Q: What is the target, and where does the binder sit?

A: It is an ABM domain-containing protein from Helotiales fungi, possibly just one domain. The site is mostly helical, with a loop near the N-terminus alongside. All structures and outcomes here are computed, not measured.

Q: The target sequence is: MPPHGPGPQPPSDGRPFFLILTITVKDAASTDELGEILKGQKDWSLAQGAKSFSIGRNVSENSVSIVERYDDVDGFHGVHSPPQKTVEYIATRERIMELEGKISVTFFHTVDF

The starting 63-residue minibinder is: SEREELRRENIEDAERLHRNGAVDEKLFRAVREAIESMERRGRSTSALREFLAALEALERAAA

The predicted pose of the binder on its target:
Amino acid sequence: MPPHGPGPQPPSDGRPFFLILTITVKDAASTDELGEILKGQKDWSLAQGAKSFSIGRNVSENSVSIVERYDDVDGFHGVHSPPQKTVEYIATRERIMELEGKISVTFFHTVDF
Amino acid sequence: SEREELRRENIEDAERLHRNGAVDEKLFRAVREAIESMERRGRSTSALREFLAALEALERAAA
């Protein structure tokens, strides 16, 4: 799911980055449904531009997190703004709203020491 | 609100696809079929309808 609105935006400075996307929902069954939806996006995401895609279910809360890595913002847009997935992503956002989902996204640069 | 933000995002998706020349009959068919499928399953179609309405308005303005 792409980040939306005035919240954080992917870096566009040509540098590699990763993001952590967390969606918290109302109960365990909703978490399971969310996990299946997001898991179904892994192969597509890797094919379209993601350099890694790791999904996890929180062990203590009703949430799912994804860590995605990109070489640049074009890869991110290939995954999160593809014309051919727009209808599916709109339906997914609506379903997340129905599950009372709260979306958090944070972007990071890879740091070399 | 979250509902208002979602509506704005759905409209922005339509605007982006229009700007990028990605709106065609295949897209209209896909969104209408998705709406019908979700109605058959008793699921909300508000987001897809907001997106479709925005696409239709953009196409009328471009005509």
């Amino acid at each position: 799911m792409p980040p939306h609105g005035p919240g954080p935006q992917p870096p566009s400075d040509g540098r590699p980055f990763f993001l952590i996307l967390t969606i918290t929902v109302k109960d365990a069954a909703s978490t399971d449904e969310l996990g299946e939806i997001l898991k179904g996006q892994k192969d597509w995401s890797l094919a379209q531009g993601a350099k890694s895609f790791s999904i996890g279910r929180n062990v203590s809360e009703n949430s799912v997190s994804i860590v995605e890595r990109y070489d640049d913002v074009d890869g991110f847009h290939g995954v999160h703004s593809p014309p051919q997935k727009t209808v599916e992503y709109i339906a997914t956002r609506e379903r997340i709203m129905e599950l009372e989902g709260k979306i958090s996204v944070t972007f990071f640069h890879t740091v070399d020491f | 609100s979250e509902r208002e933000e979602l509506r704005r995002e759905n409209i922005e998706d339509a605007e982006r696809l229009h700007r990028n020349g990605a709106v065609d009959e295949k897209l209209f068919r896909a969104v209408r079929e998705a709406i019908e499928s979700m109605e058959r399953r008793g699921r909300s179609t508000s987001a897809l309808r907001e997106f479709l309405a925005a696409l239709e308005a953009l196409e009328r303005a471009a005509a």

How do they meet?

A: The binder's first and third helices and its loops cover the target from Ser81 to Glu98, meeting both nonpolar side chains and charged ones.

Q: What would you expect glutamine in place of Met38, in the binder's second helix, to do to binding?

A: Probably strengthen it, so this becomes the working design. Both side chains only graze the target's Ala91. Binder Leu6 gains contact with target Glu94, but the contacts don't really explain the improvement.

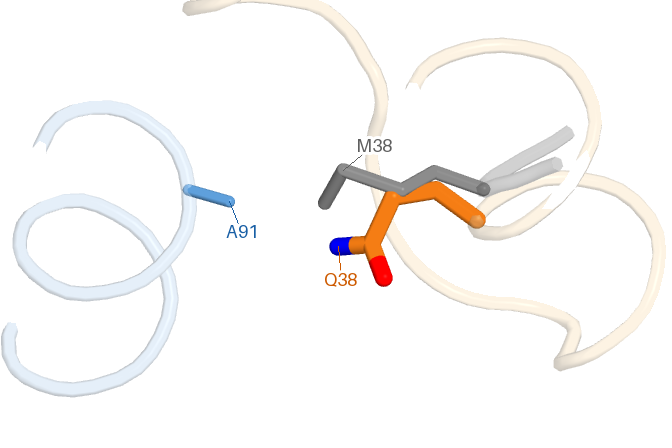
Glutamine in place of Met38 near Ala91, with the old side chain gray, the new one orange and target residues blue. Each close-up shows one of several predicted models, with close polar atoms joined by dashes; the text counts only contacts that most of the models share.

Q: Rate glutamate in place of Arg43, in a binder loop.

A: Very harmful, most likely. Arg43 forms a salt bridge with the target's Glu33 and lies against Arg95 despite their like charges. With glutamate, no reliable pose emerges. Reversing the charge presumably turns attraction to Glu33 into repulsion.

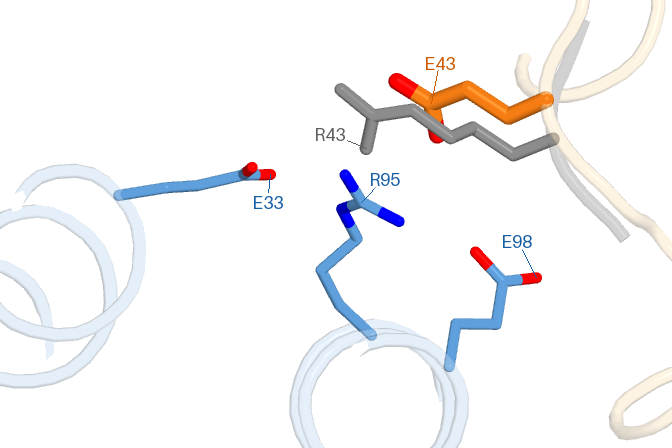
Glutamate in place of Arg43, with target Glu33, Arg95 and Glu98.

Q: Does arginine in place of Ser46, in the third helix, enhance binding?

A: No, predicted binding is essentially unaltered, so serine stays. Either residue merely brushes the target's Glu94, and the added positive charge finds no salt bridge.

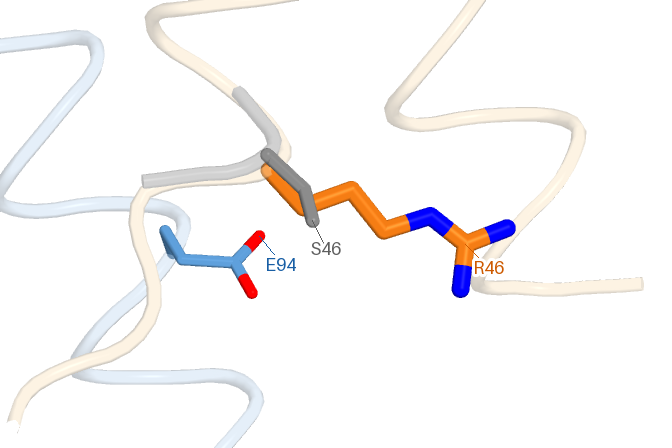
Arginine in place of Ser46, with target Glu94.

Q: Do alanine in place of Asp13, serine in place of Arg43 and tyrosine in place of Phe51 make the binder stickier?

A: No, less sticky in the prediction. Tyr51 keeps phenylalanine's packing on the target's Thr86 and Ile90 and adds a hydrogen bond to Thr86. But Ala13 gives up Thr86 and a salt bridge to target Arg93, touching His4 instead, while Ser43 has no lasting contact. The lost salt bridges may matter, though the mutations can't be separated.

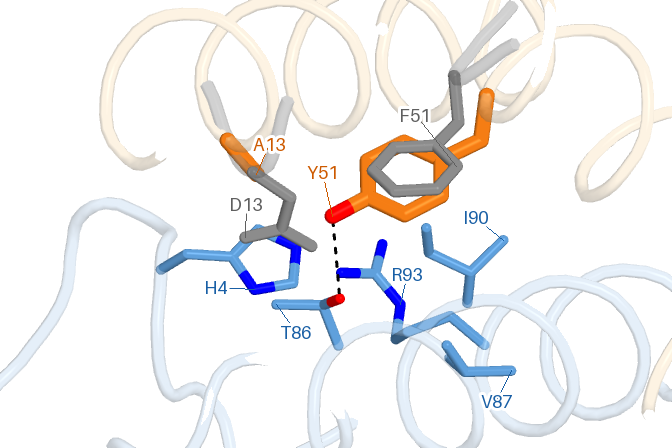
Tyrosine in place of Phe51 and alanine in place of Asp13, with target His4, Thr86, Ile90 and Arg93.

Q: With valine in place of Asp13, phenylalanine in place of Arg32 and threonine in place of Ala47, is binding worse than the working design's?

A: Yes, it is predicted to be far worse, with no dependable pose. Arg32 has no steady partner, but Asp13 pairs with the target's Arg93, and Ala47 nestles against Glu94 with a backbone hydrogen bond. Lost charge or added bulk could be responsible.

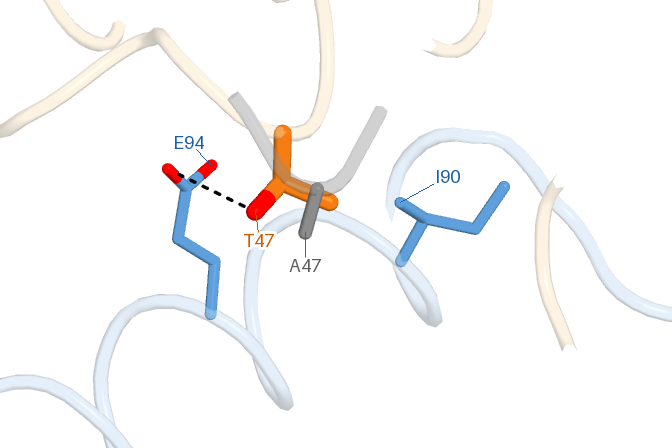
Threonine in place of Ala47, with target Ile90 and Glu94.

Q: What would you expect from glutamine in place of Glu9, glutamine in place of Arg16 and tryptophan in place of Phe51?

A: Probably no real change, and none is kept. Position 9 loses its salt bridge to the target's Arg93, and position 16 its faint contact with Ser81 and Thr86. Trp51 holds target Thr86 and Ile90 and also reaches Val87, so gains and losses may cancel.

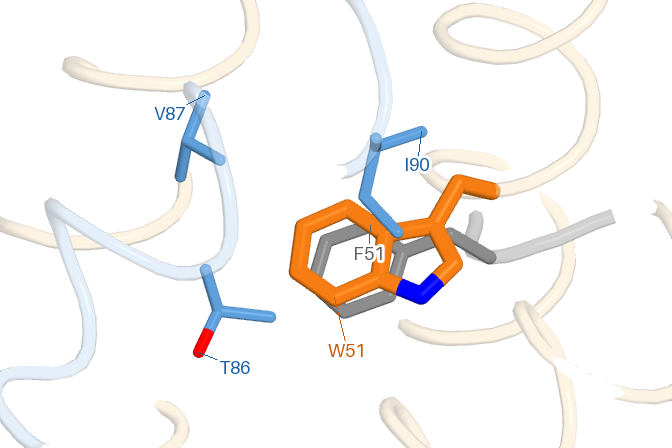
Tryptophan in place of Phe51, with target Thr86, Val87 and Ile90.

Q: How do you rate histidine in place of Ala47?

A: Most likely very harmful. Alanine's close fit against the target's Glu94 gives way to an uncertain pose. The third helix probably approaches too closely here to admit a ring.

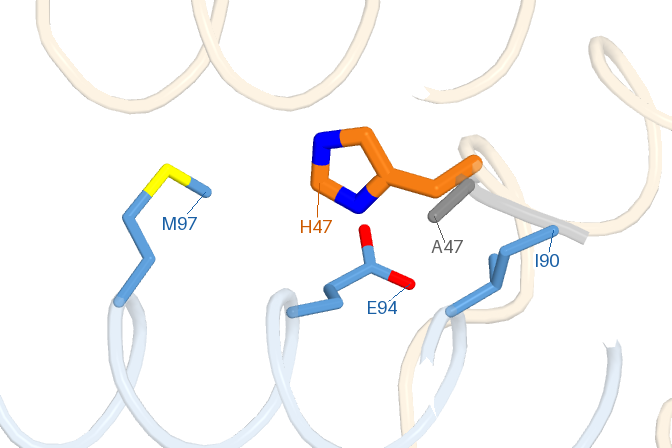
Histidine in place of Ala47, laid onto the earlier pose, with target Ile90, Glu94 and Met97.

Q: Does phenylalanine in place of Leu17, in the first helix, enhance binding?

A: No, it sharply reduces predicted binding. Leucine rests on the target's Pro83 and Thr86, while phenylalanine keeps only Thr86. Binder Glu2, Arg3 and Phe51 also lose contacts, suggesting that the rigid ring changes how the binder sits.

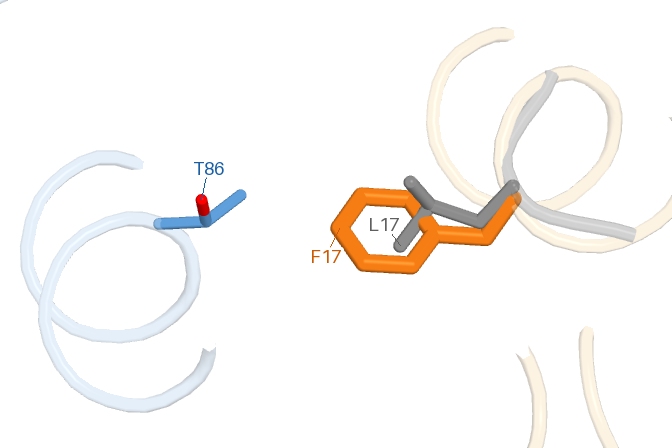
Phenylalanine in place of Leu17, the old binder laid onto the new pose, with target Thr86.

Q: Is the binder stickier with histidine in place of Leu6, valine in place of Ser44 and methionine in place of Leu48?

A: No, it is expected to be much less sticky, and its placement becomes unclear. Leu6 lies across the target's Arg93, Glu94 and Met97, and Leu48 against Ile90. Ser44 hydrogen-bonds to target Glu94, which valine's side chain cannot do. Any of these changes could contribute.

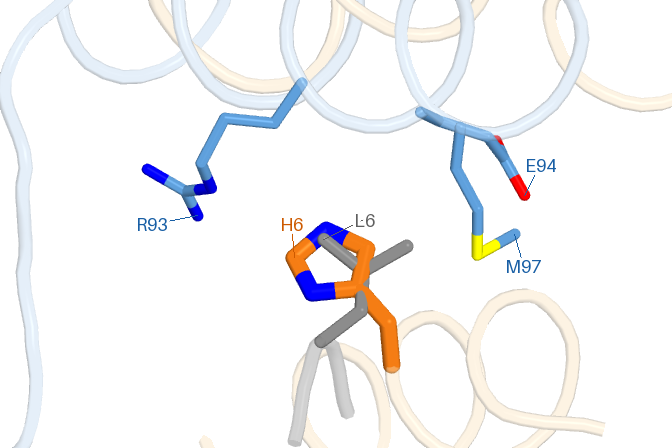
Histidine in place of Leu6, laid onto the earlier pose, with target Arg93, Glu94 and Met97.

Q: With isoleucine in place of Glu9, isoleucine in place of Asn10 and leucine in place of Ala22, is binding worse than the working design's?

A: No, it is predicted to be better, and this candidate becomes the working design. Positions 9 and 10 trade polar bonds to the target's Arg93 for packing on Tyr89 and Ile90 respectively. Leu22 settles on target Pro83, which alanine hardly reaches. Binder Glu5 now pairs with Arg93, while Asp13 leaves it and hydrogen-bonds to target His4. Covering nonpolar surface plausibly helps, but the credit is shared.

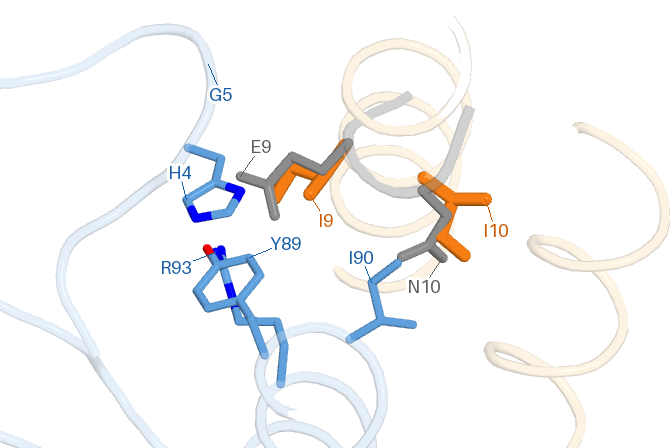
Isoleucines in place of Glu9 and Asn10, with target Tyr89, Ile90 and Arg93.

Q: What would glutamate in place of Leu6 do?

A: Probably weaken binding. It still touches the target's Met97, but swaps leucine's packing on Arg93 and Glu94 for a negative charge beside Glu94. Binder Glu5 and Ile9 lose their partners too. The spot seems to suit a nonpolar side chain.

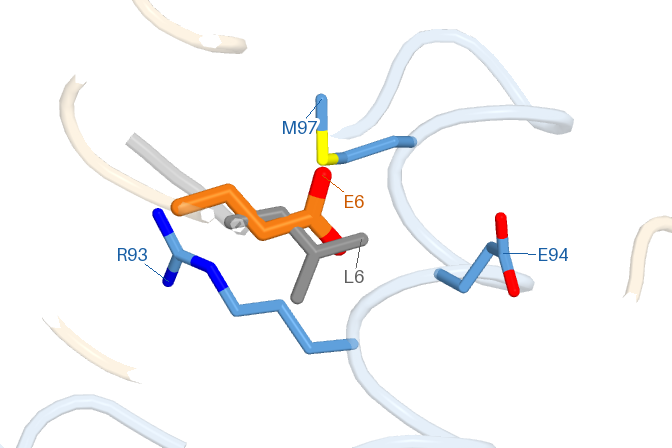
Glutamate in place of Leu6, with target Arg93, Glu94 and Met97.

Q: Rate lysine in place of Glu2, lysine in place of Arg16 and glutamate in place of Arg43 together.

A: Very harmful, most likely, with no convincing pose. In the working design Glu2 touches the target's Met97, and Arg16 hydrogen-bonds to Thr86 and the Ser81 backbone. Glutamate at 43 is damaging alone, so this says little about the lysines.

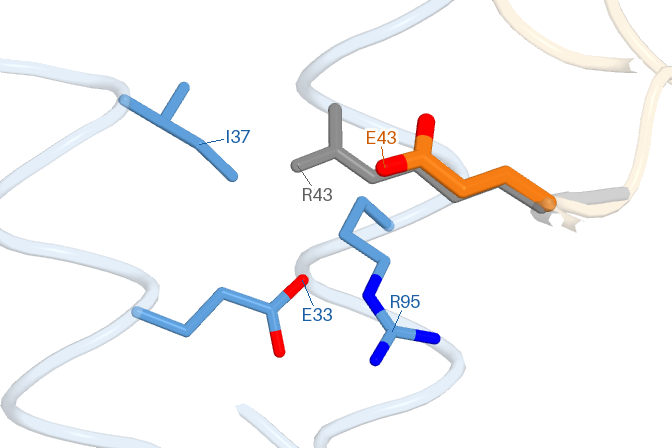
Glutamate in place of Arg43, laid onto the earlier pose, with target Glu33, Ile37 and Arg95.

Q: Does aspartate in place of Glu5 enhance binding?

A: No, computed binding is about the same, and glutamate stays. The shorter acid barely reaches the target's Arg93 and loses the salt bridge, which therefore seems dispensable.

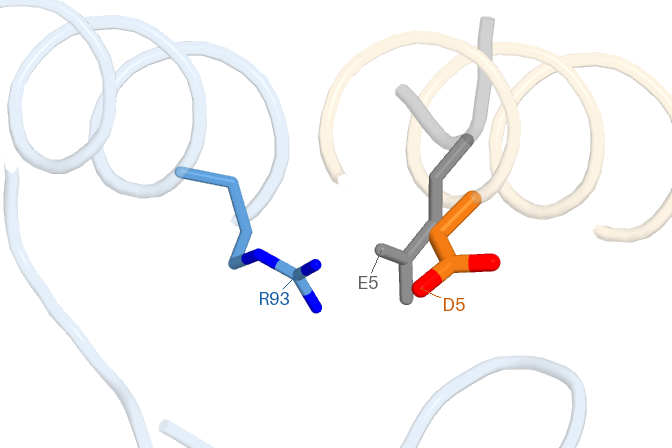
Aspartate in place of Glu5, with target Arg93.

Q: Do serine in place of Asp13, methionine in place of Val31 and asparagine in place of Ser46 make it stickier?

A: No, far less sticky by prediction, and no pose is trustworthy. Val31 and Ser46 only skim the target, whereas Asp13 bonds to its His4 and rests on Thr86. That makes position 13 a suspect, though methionine might also disturb the binder's fold.

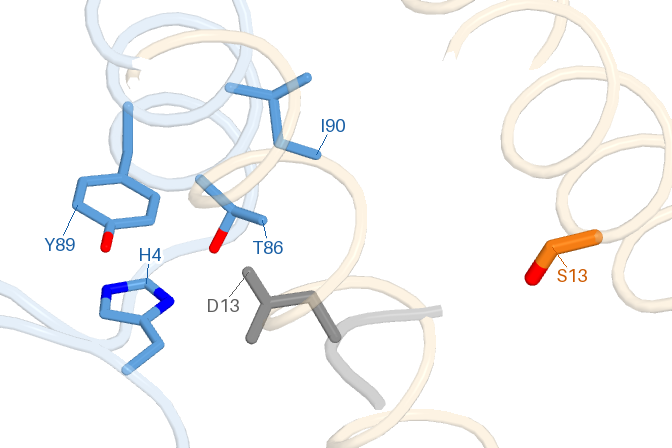
Serine in place of Asp13, laid onto the earlier pose, with target His4, Thr86, Tyr89 and Ile90.

Q: Is tyrosine in place of Leu17 worse for binding than the working design?

A: Yes, worse in the model. Tyrosine keeps the target's Pro83 and Thr86, adds Pro82, and hydrogen-bonds to Thr86 and the Ser81 backbone. However, binder Arg16 loses its own bond to Ser81, and Asp13 its packing on His4. As with phenylalanine, a ring here seems to unsettle other contacts.

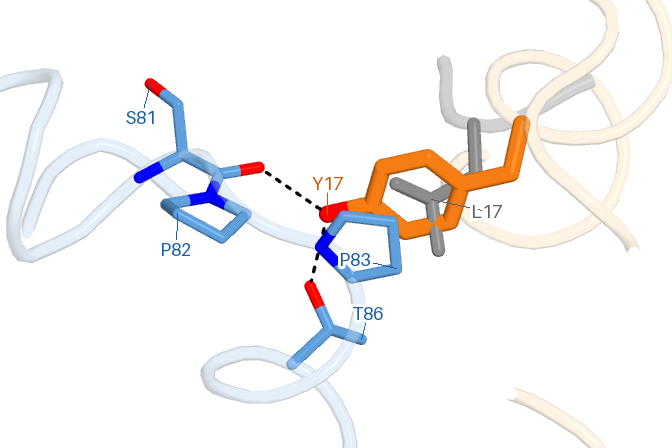
Tyrosine in place of Leu17, with target Ser81, Pro82, Pro83 and Thr86.

Q: What do you expect from phenylalanine in place of Leu22?

A: Probably nothing much, so leucine stays. Both cover the target's Pro83, and this loop position apparently has room for either.

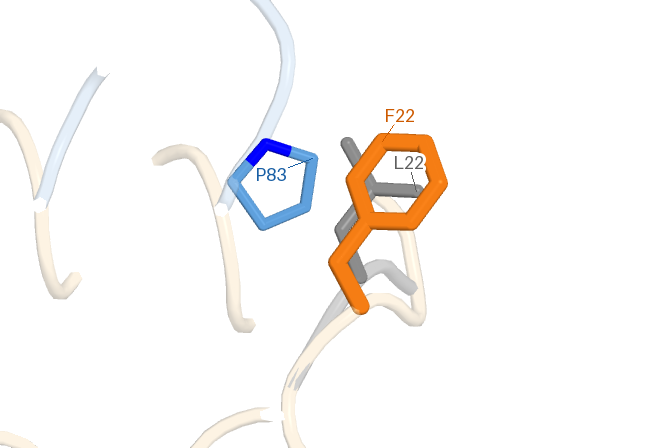
Phenylalanine in place of Leu22, with target Pro83.

Q: Rate methionine in place of Arg16, phenylalanine in place of Leu22 and lysine in place of Leu27.

A: Very harmful, most likely. Met16 exchanges hydrogen bonds to the target's Ser81 and Thr86 for contact with Pro83. Lys27, in the second helix, bonds to that proline's backbone instead of packing against it. Phe22 still covers Pro83 and is neutral alone, which points toward the other mutations.

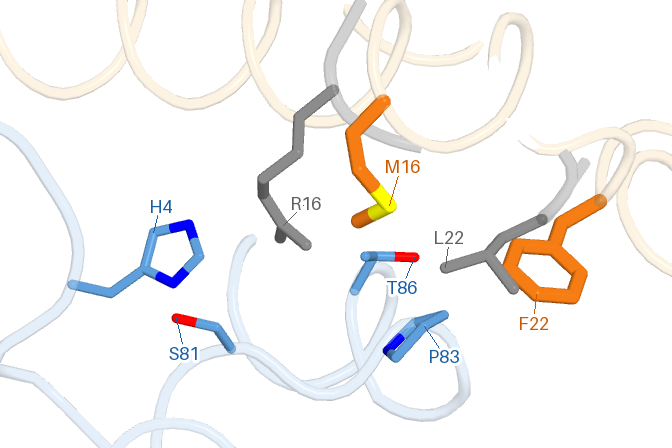
Methionine in place of Arg16 and phenylalanine in place of Leu22, with target His4, Ser81, Pro83 and Thr86.

Q: Do glutamate in place of Ile9, methionine in place of Arg43 and asparagine in place of Ala47 enhance binding?

A: No, they greatly reduce predicted binding and leave the pose unresolved. They remove the isoleucine on the target's Tyr89 and the charge facing Glu33, and add bulk beside Glu94. Each could play a part.

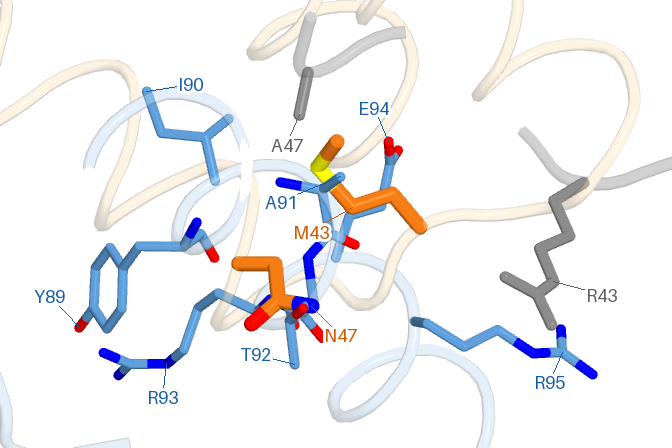
Methionine in place of Arg43 and asparagine in place of Ala47, laid onto the earlier pose, with target Tyr89, Glu94 and Arg95.

Q: Which design is best overall?

A: The one carrying Gln38, Ile9, Ile10 and Leu22. It is predicted to bind far better than the start, with a confidently modelled interface.

Its sequence is: SEREELRRIIIEDAERLHRNGLVDEKLFRAVREAIESQERRGRSTSALREFLAALEALERAAA

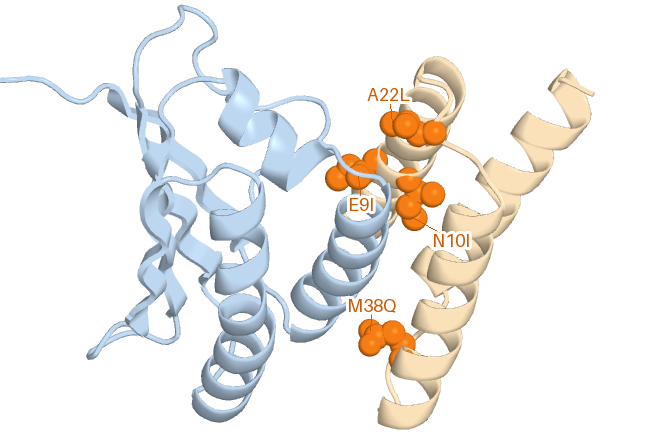
The final complex, target pale blue and binder pale orange, with side chains that differ from the start as orange spheres.

Q: What does this target want from a binder?

A: The predictions favor nonpolar cover along its helical face: binder Leu6 on Met97, Ile9 on Tyr89, Ile10, Leu48 and Phe51 on Ile90, and Leu17, Leu22 and Leu27 around Pro83. They also favor Gln38 beside target Ala91, for unclear reasons.

Among polar contacts, binder Arg43 facing Glu33 has the clearest support. Asp13 bonding to target His4, Arg16 to Ser81 and Thr86, and Ser44 to Glu94 look worth keeping, though they change only alongside other mutations.

The predictions favor keeping binder position 47 small, and avoiding acids at 6 and 43 and aromatic rings at 17. Positions 5, 22 and 46 appear more forgiving.